The target is a putative metal-binding domain-containing protein from Oxalobacteraceae, possibly a single domain of it.

Target sequence: MMLRKLSSALAAIFARSAAANPKIACFHCGERVRQKRVVQVVFDGVCRDVCCHGCAAILSTVEQLGQSKQYLAQKQQLD

Starting nanobody, numbered sequentially along the chain: QVQLVQSGGGLVQAGGSLRLSCAASVRISSFLRMGWYRQAPGKQRELVADILSNGFNLYADSGKGRFTISRDNAKNTVYLQMNRLKPEDTAVYYCHAGWGRSGNEEAWGQGTQVTVSS

All structures and effects on binding described here are computed, and none has been tested by experiment.

The first variant combines Arg33→Leu in the binder's CDR1 with Gly55→Leu in CDR2. Arg33 lies against target Ile58, and the Gly55 backbone hydrogen-bonds to target Gln74. Predicted binding is greatly diminished, and the starting design remains the running best. No reliable pose emerges. Leucine may be unable to adopt a backbone shape open to glycine, but either change could be responsible.

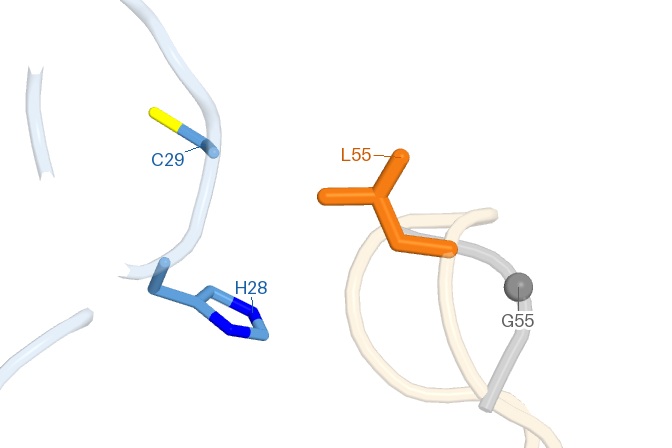
Gly55→Leu near target His28 and Cys29, with the old side chain gray, the new one orange and target residues blue. Here and below, any dashes link polar atoms that lie close in one sampled model; some don't hold up in repeat predictions, and the text doesn't count them.

Asn54→Ser and Leu58→Met both alter CDR2. Asn54 hydrogen-bonds to target His28 and Tyr71, while Leu58 rests against target Val62, Leu65 and Gln67. With these changes, the binder is predicted to grip the target far worse. The model finds no convincing placement, perhaps because a polar anchor is shortened just as a nonpolar one becomes more flexible.

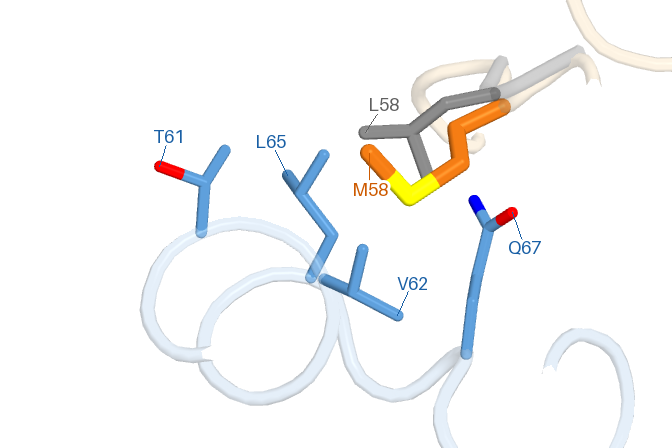
Leu58→Met, laid onto the earlier pose, with target Thr61, Val62, Leu65 and Gln67.

The next variant pairs Asp50→Met in CDR2 with Arg101→Thr in CDR3. Asp50 has no steady partner. Arg101 forms a salt bridge with target Glu31, touches Cys52 and makes backbone hydrogen bonds with His53 and Gly54. The sequence containing both changes is predicted to bind far more tightly and becomes the running best.

The pose shifts, bringing Met50 against target Leu65 and Thr101 against target Ala57. Binder Leu32, Leu47 and Leu52 gain contacts with target Ile58, Gln67 and Val62, respectively, while some earlier contacts, including the hydrogen bond from binder Gly55, disappear. A better nonpolar fit to the target's helices plausibly outweighs the lost salt bridge, although neither change can be credited alone.

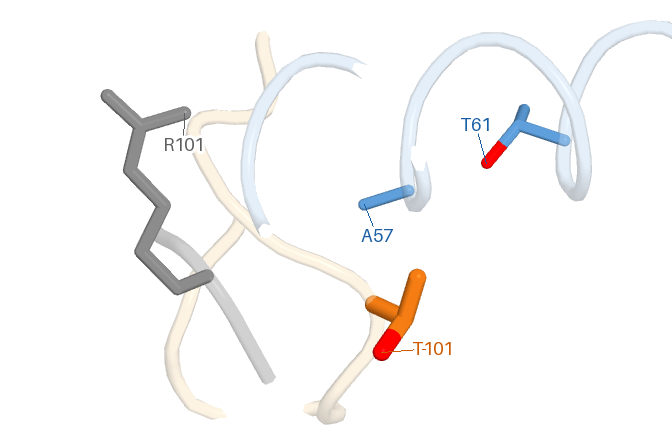
Arg101→Thr, with the old binder laid onto the new pose, beside target Ala57 and Thr61.

Phe56→Glu comes with Tyr59→Ser. In the shifted pose, binder Phe56 lies across target Tyr71, Gln74, Lys75 and Leu78, and the Tyr59 backbone hydrogen-bonds to target Gln70. The prediction is a much worse binder, without a dependable pose. Glutamate is probably a poor substitute for a ring covering so much helical surface, even with a lysine nearby, though the serine may contribute.

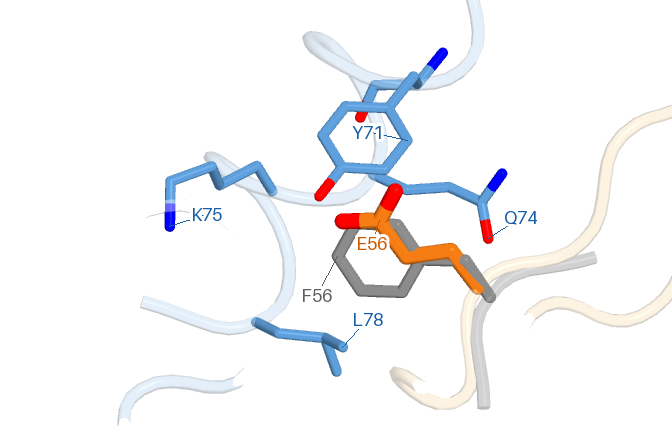
Phe56→Glu, laid onto the earlier pose, with target Tyr71, Gln74, Lys75 and Leu78.

Leu58→Ser replaces a binder side chain that now touches target Val62, Gln67 and Gln70. Modeled binding is sharply diminished, and no trustworthy complex forms. This single change suggests that the site needs nonpolar bulk, which a small hydroxyl-bearing residue cannot supply.

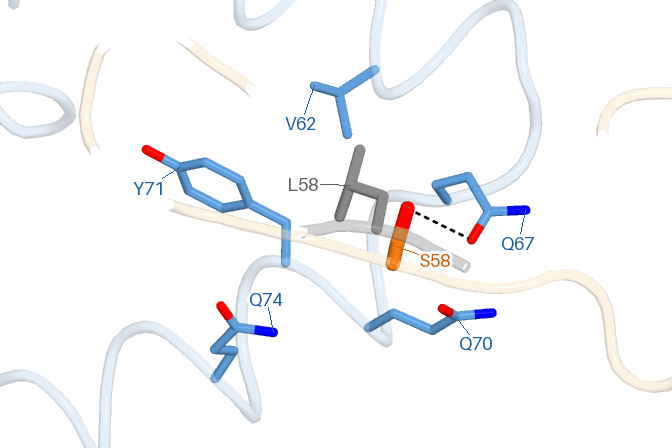
Leu58→Ser among target Val62, Gln67, Gln70, Tyr71 and Gln74.

Asn57→Tyr alters a CDR2 residue whose backbone hydrogen-bonds to target Gln74. With tyrosine, the binder is expected to grip better, and this becomes the running best. The backbone bond persists; binder Leu47, in the framework, gains target Leu65, while binder Leu58 loses target Gln70. The ring makes no steady contact of its own, so the benefit may be indirect.

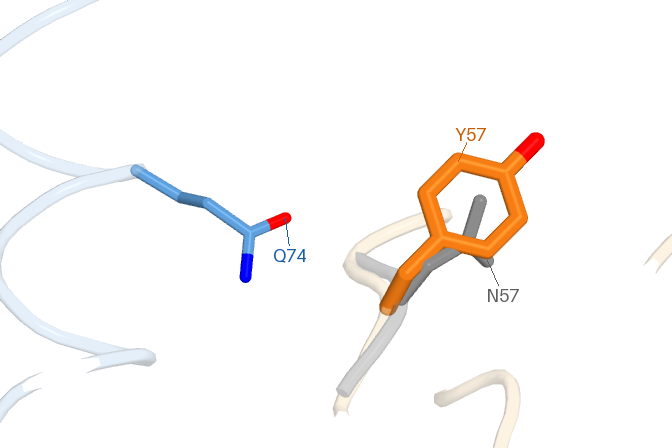
Asn57→Tyr beside target Gln74.

Phe56→Met and Tyr57→Ser together replace the binder ring spanning target Tyr71 to Leu78 and its neighbor bonded to Gln74. This sequence is predicted to bind more loosely. Ser57 keeps the backbone bond, and Met56 retains every partner except target Leu78. Reduced coverage of the helix may explain the loss, but so may removal of the tyrosine.

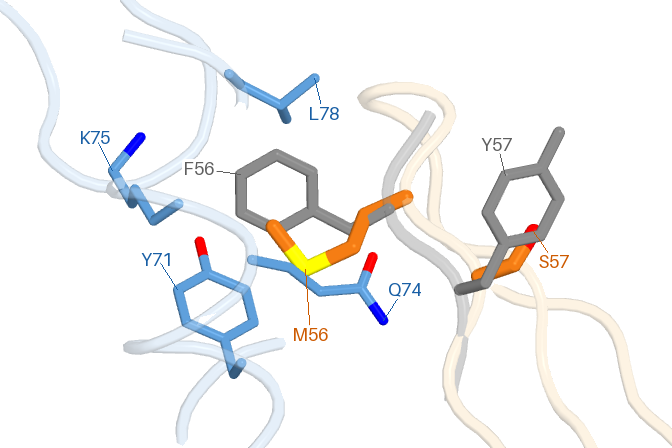
Phe56→Met and Tyr57→Ser with target Tyr71, Gln74, Lys75 and Leu78.

Leu58→Gln puts an amide where the binder's leucine meets target Val62 and Gln67. The computed result is a worse binder. Glutamine touches target Gln67 and Tyr71 but leaves Val62. Its length may explain why it fares better than serine, while its polar tip suits the valine less well than leucine does.

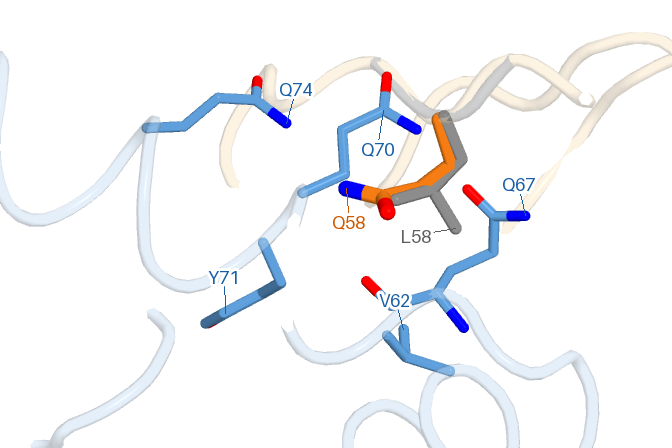
Leu58→Gln among target Val62, Gln67, Gln70, Tyr71 and Gln74.

Tyr57→His places a smaller ring at the binder position bonded to target Gln74. Predicted binding is essentially preserved, and tyrosine stays in the running best. The backbone bond survives, as suits an interaction that needs no particular side chain. Binder Arg33 gains target Thr61, and binder Asn54 loses its bond to target Tyr71.

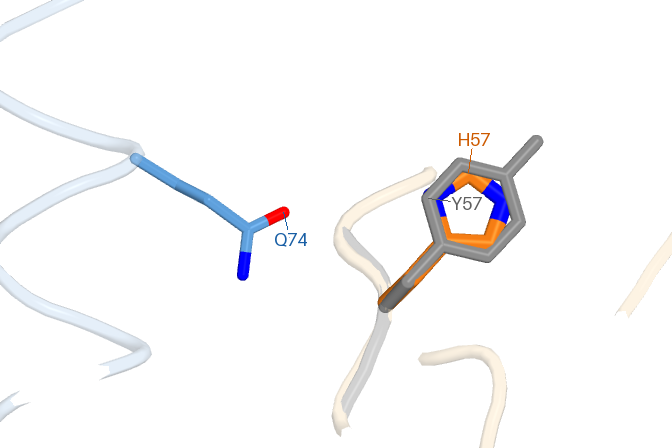
Tyr57→His beside target Gln74.

Ser53→Ala removes the CDR2 hydroxyl at a position that hydrogen-bonds to His28 in a target loop. With alanine, the modeled grip is far worse. The residue has no steady partner, and the bond from binder Asn54 to target Tyr71 also goes. So large a cost for one oxygen suggests that the link to the histidine is a key anchor.

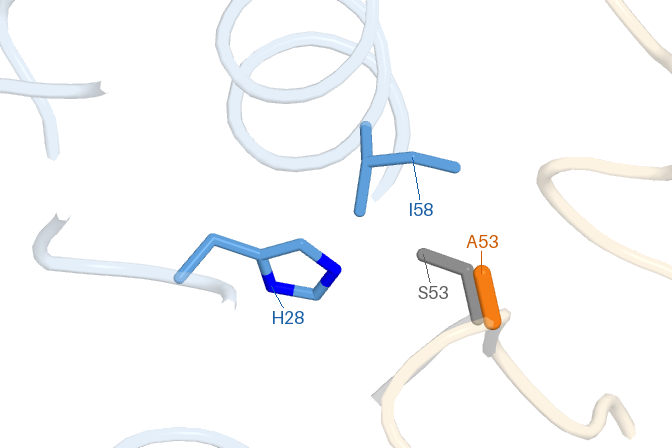
Ser53→Ala near target His28 and Ile58.

Tyr57→Val exchanges the ring for a short, branched side chain where the binder's backbone meets target Gln74. The valine sequence is predicted to bind about as tightly and is not carried forward. The backbone bond holds, so an aromatic residue appears unnecessary. Binder Asn54 again loses target Tyr71, at little apparent cost.

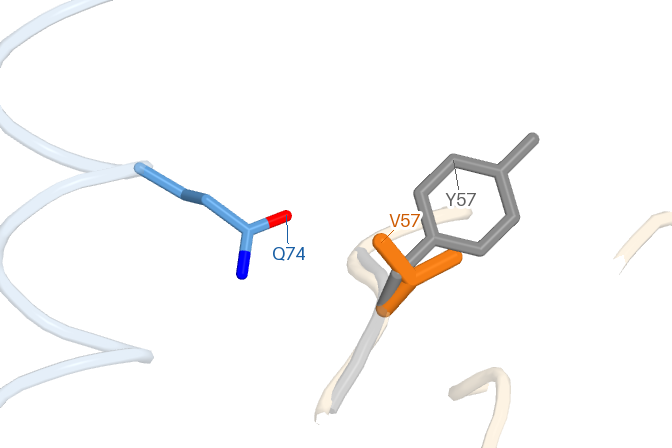
Tyr57→Val beside target Gln74.

Ser53→Asp introduces a carboxylate at the binder position that hydrogen-bonds to target His28. The model indicates no real change in binding, and serine is retained. Aspartate keeps the bond, although binder Leu47 and Asn54 lose their links to target Leu65 and Tyr71, respectively. Taken with the alanine result, this suggests that hydrogen bonding matters more here than charge.

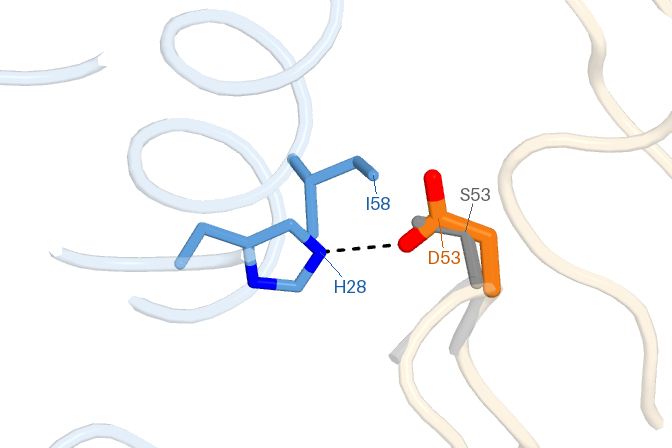
Ser53→Asp near target His28 and Ile58.

Asn54→Ser is next combined with Tyr57→Trp. Binder Asn54 hydrogen-bonds to both the backbone and side chain of target His28, as well as to Tyr71, while binder Tyr57 holds target Gln74 through its backbone. Predicted binding is greatly diminished, with no credible pose. Both variants containing Ser54 fare this way, which casts suspicion on the serine, though neither isolates it and tryptophan may be too bulky.

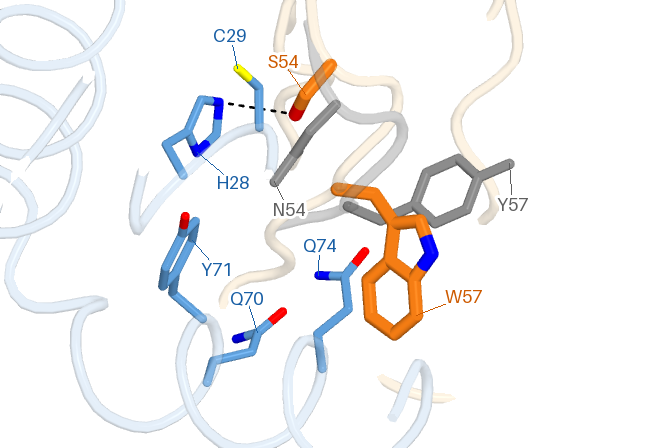
Asn54→Ser and Tyr57→Trp with target His28, Cys29, Gln70, Tyr71 and Gln74.

Leu58→Phe and Tyr59→Ser alter the binder's contact with target Val62 and Gln67 and the adjacent residue, whose backbone bonds to target Gln70. With this pair, the binder is expected to grip far worse. Phe58 reaches target Gln70 and Tyr71 in addition to leucine's partners, but Ser59 only grazes the target and its hydrogen bond is gone. The larger ring may displace the neighboring backbone, or serine may support it poorly.

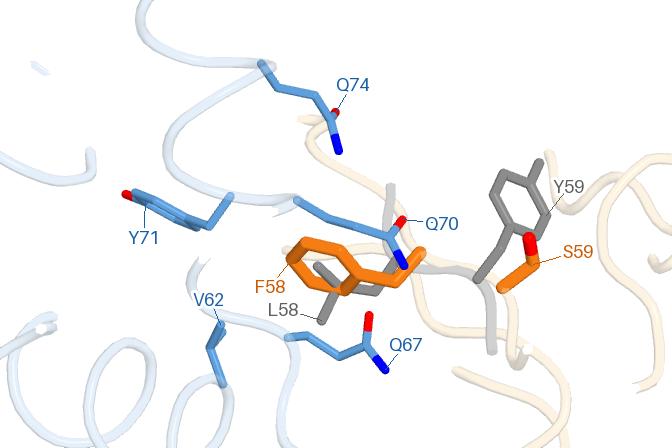
Leu58→Phe and Tyr59→Ser among target Val62, Gln67, Gln70, Tyr71 and Gln74.

Asn54→Gly removes the binder amide that engages target His28 and Tyr71. The glycine sequence is predicted to bind more loosely. Gly54 only brushes the histidine, binder Leu52 loses both of those target residues, and binder Ser53 now bonds to His28 through the backbone instead. The asparagine probably helps organize this whole cluster of contacts.

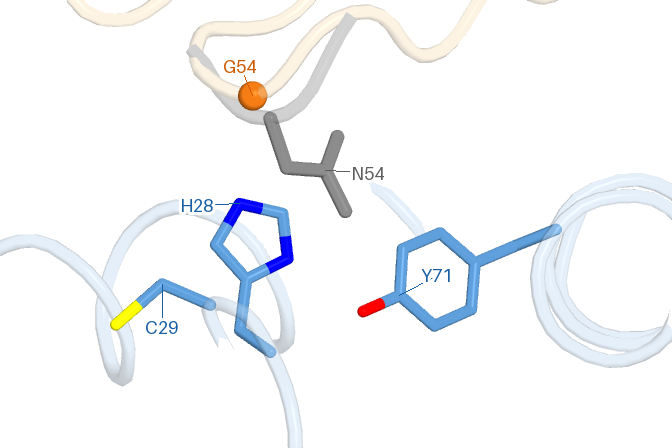
Asn54→Gly near target His28, Cys29 and Tyr71.

Tyr57→Leu offers another aliphatic side chain at the binder position bonded to target Gln74. No appreciable change in binding is predicted, so tyrosine stays. The backbone bond remains, and the bond from binder Asn54 to target Tyr71 again proves dispensable. The contacts do not explain why tyrosine, histidine, valine and leucine are comparable when the original asparagine fares worse than tyrosine.

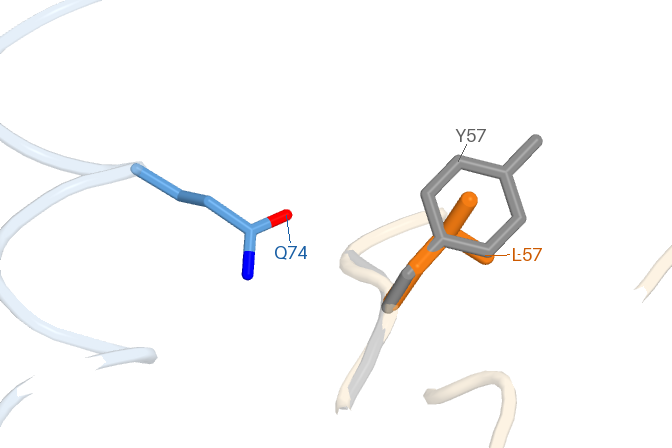
Tyr57→Leu beside target Gln74.

Ser102→Tyr enlarges a CDR3 residue that has no steady contact with the target. Computed binding is enhanced, making this the running best. The tyrosine settles against target His53, and binder Thr101 gains a backbone-to-backbone hydrogen bond with target Gly54. The ring probably both covers unused surface and steadies the loop against the helix.

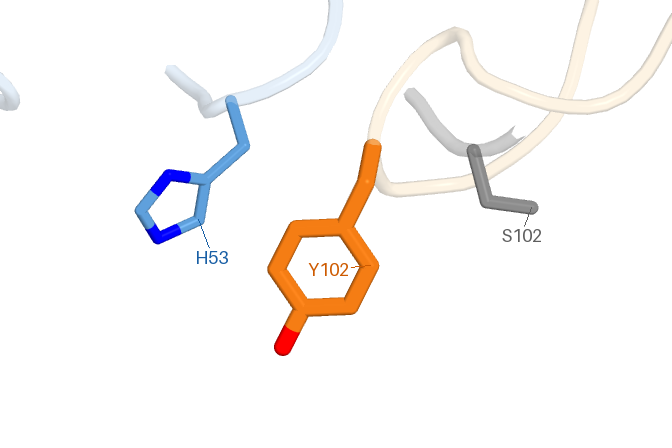
Ser102→Tyr, with the old binder laid onto the new pose, beside target His53.

Tyr59→Asn replaces the ring of the binder residue whose backbone bonds to target Gln70. With asparagine, the predicted grip is about the same, and the running best is unchanged. The bond survives, suggesting that the ring is dispensable. Serine at this position appears only alongside other changes, so its own effect remains unknown.

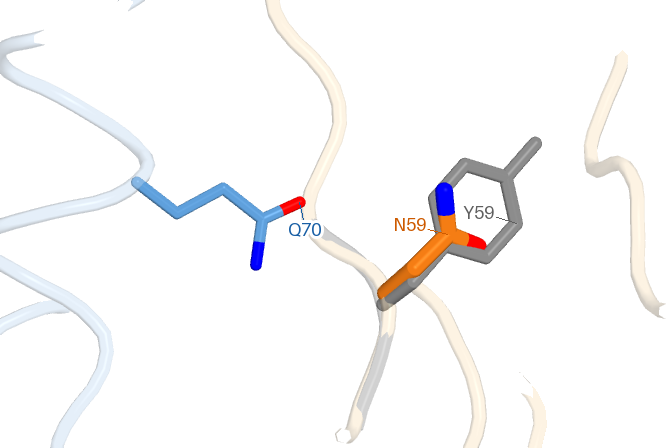
Tyr59→Asn beside target Gln70.

The best design overall carries Asp50→Met, Asn57→Tyr, Arg101→Thr and Ser102→Tyr. It is predicted to bind far better than the starting nanobody, and its interface is modeled with confidence.

Final sequence: QVQLVQSGGGLVQAGGSLRLSCAASVRISSFLRMGWYRQAPGKQRELVAMILSNGFYLYADSGKGRFTISRDNAKNTVYLQMNRLKPEDTAVYYCHAGWGTYGNEEAWGQGTQVTVSS

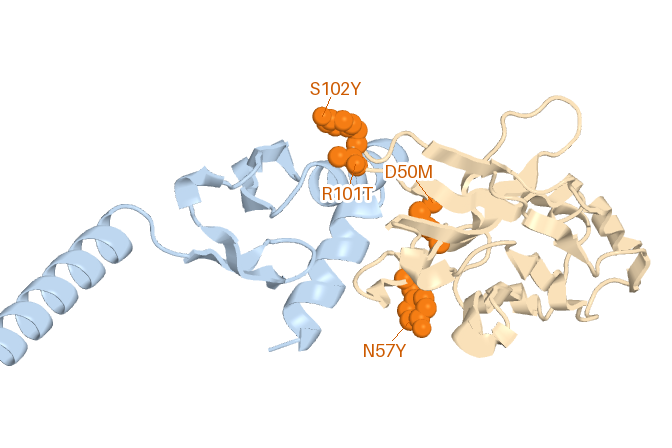
The final complex, with the target pale blue, the binder pale orange and side chains that differ from the start as orange spheres.

The predictions favor a binder that combines a polar hold on target His28 with nonpolar coverage of the helices. CDR2 carries most of this interface. Toward the histidine, it needs a hydrogen-bonding side chain at binder position 53, either serine or aspartate, and does best with asparagine at 54. Binder Phe56 covers target Tyr71 through Leu78, and leucine is the preferred fit at binder position 58, against target Val62. Positions 57 and 59 bond through their backbones and allow more variety: tyrosine, histidine, valine or leucine at 57, and tyrosine or asparagine at 59.

Around this core, binder Leu32 and Leu52 cover target Ile58, while binder Tyr37, Leu47 and Met50 gather around target Leu65. Met50 and Thr101 are favored as a pair, and tyrosine at binder position 102 adds contact with target His53. The models argue against stripping the polar groups from binder positions 53 and 54 or making position 58 polar. On the less certain evidence of paired changes, they also discourage replacing Phe56 or enlarging Leu58.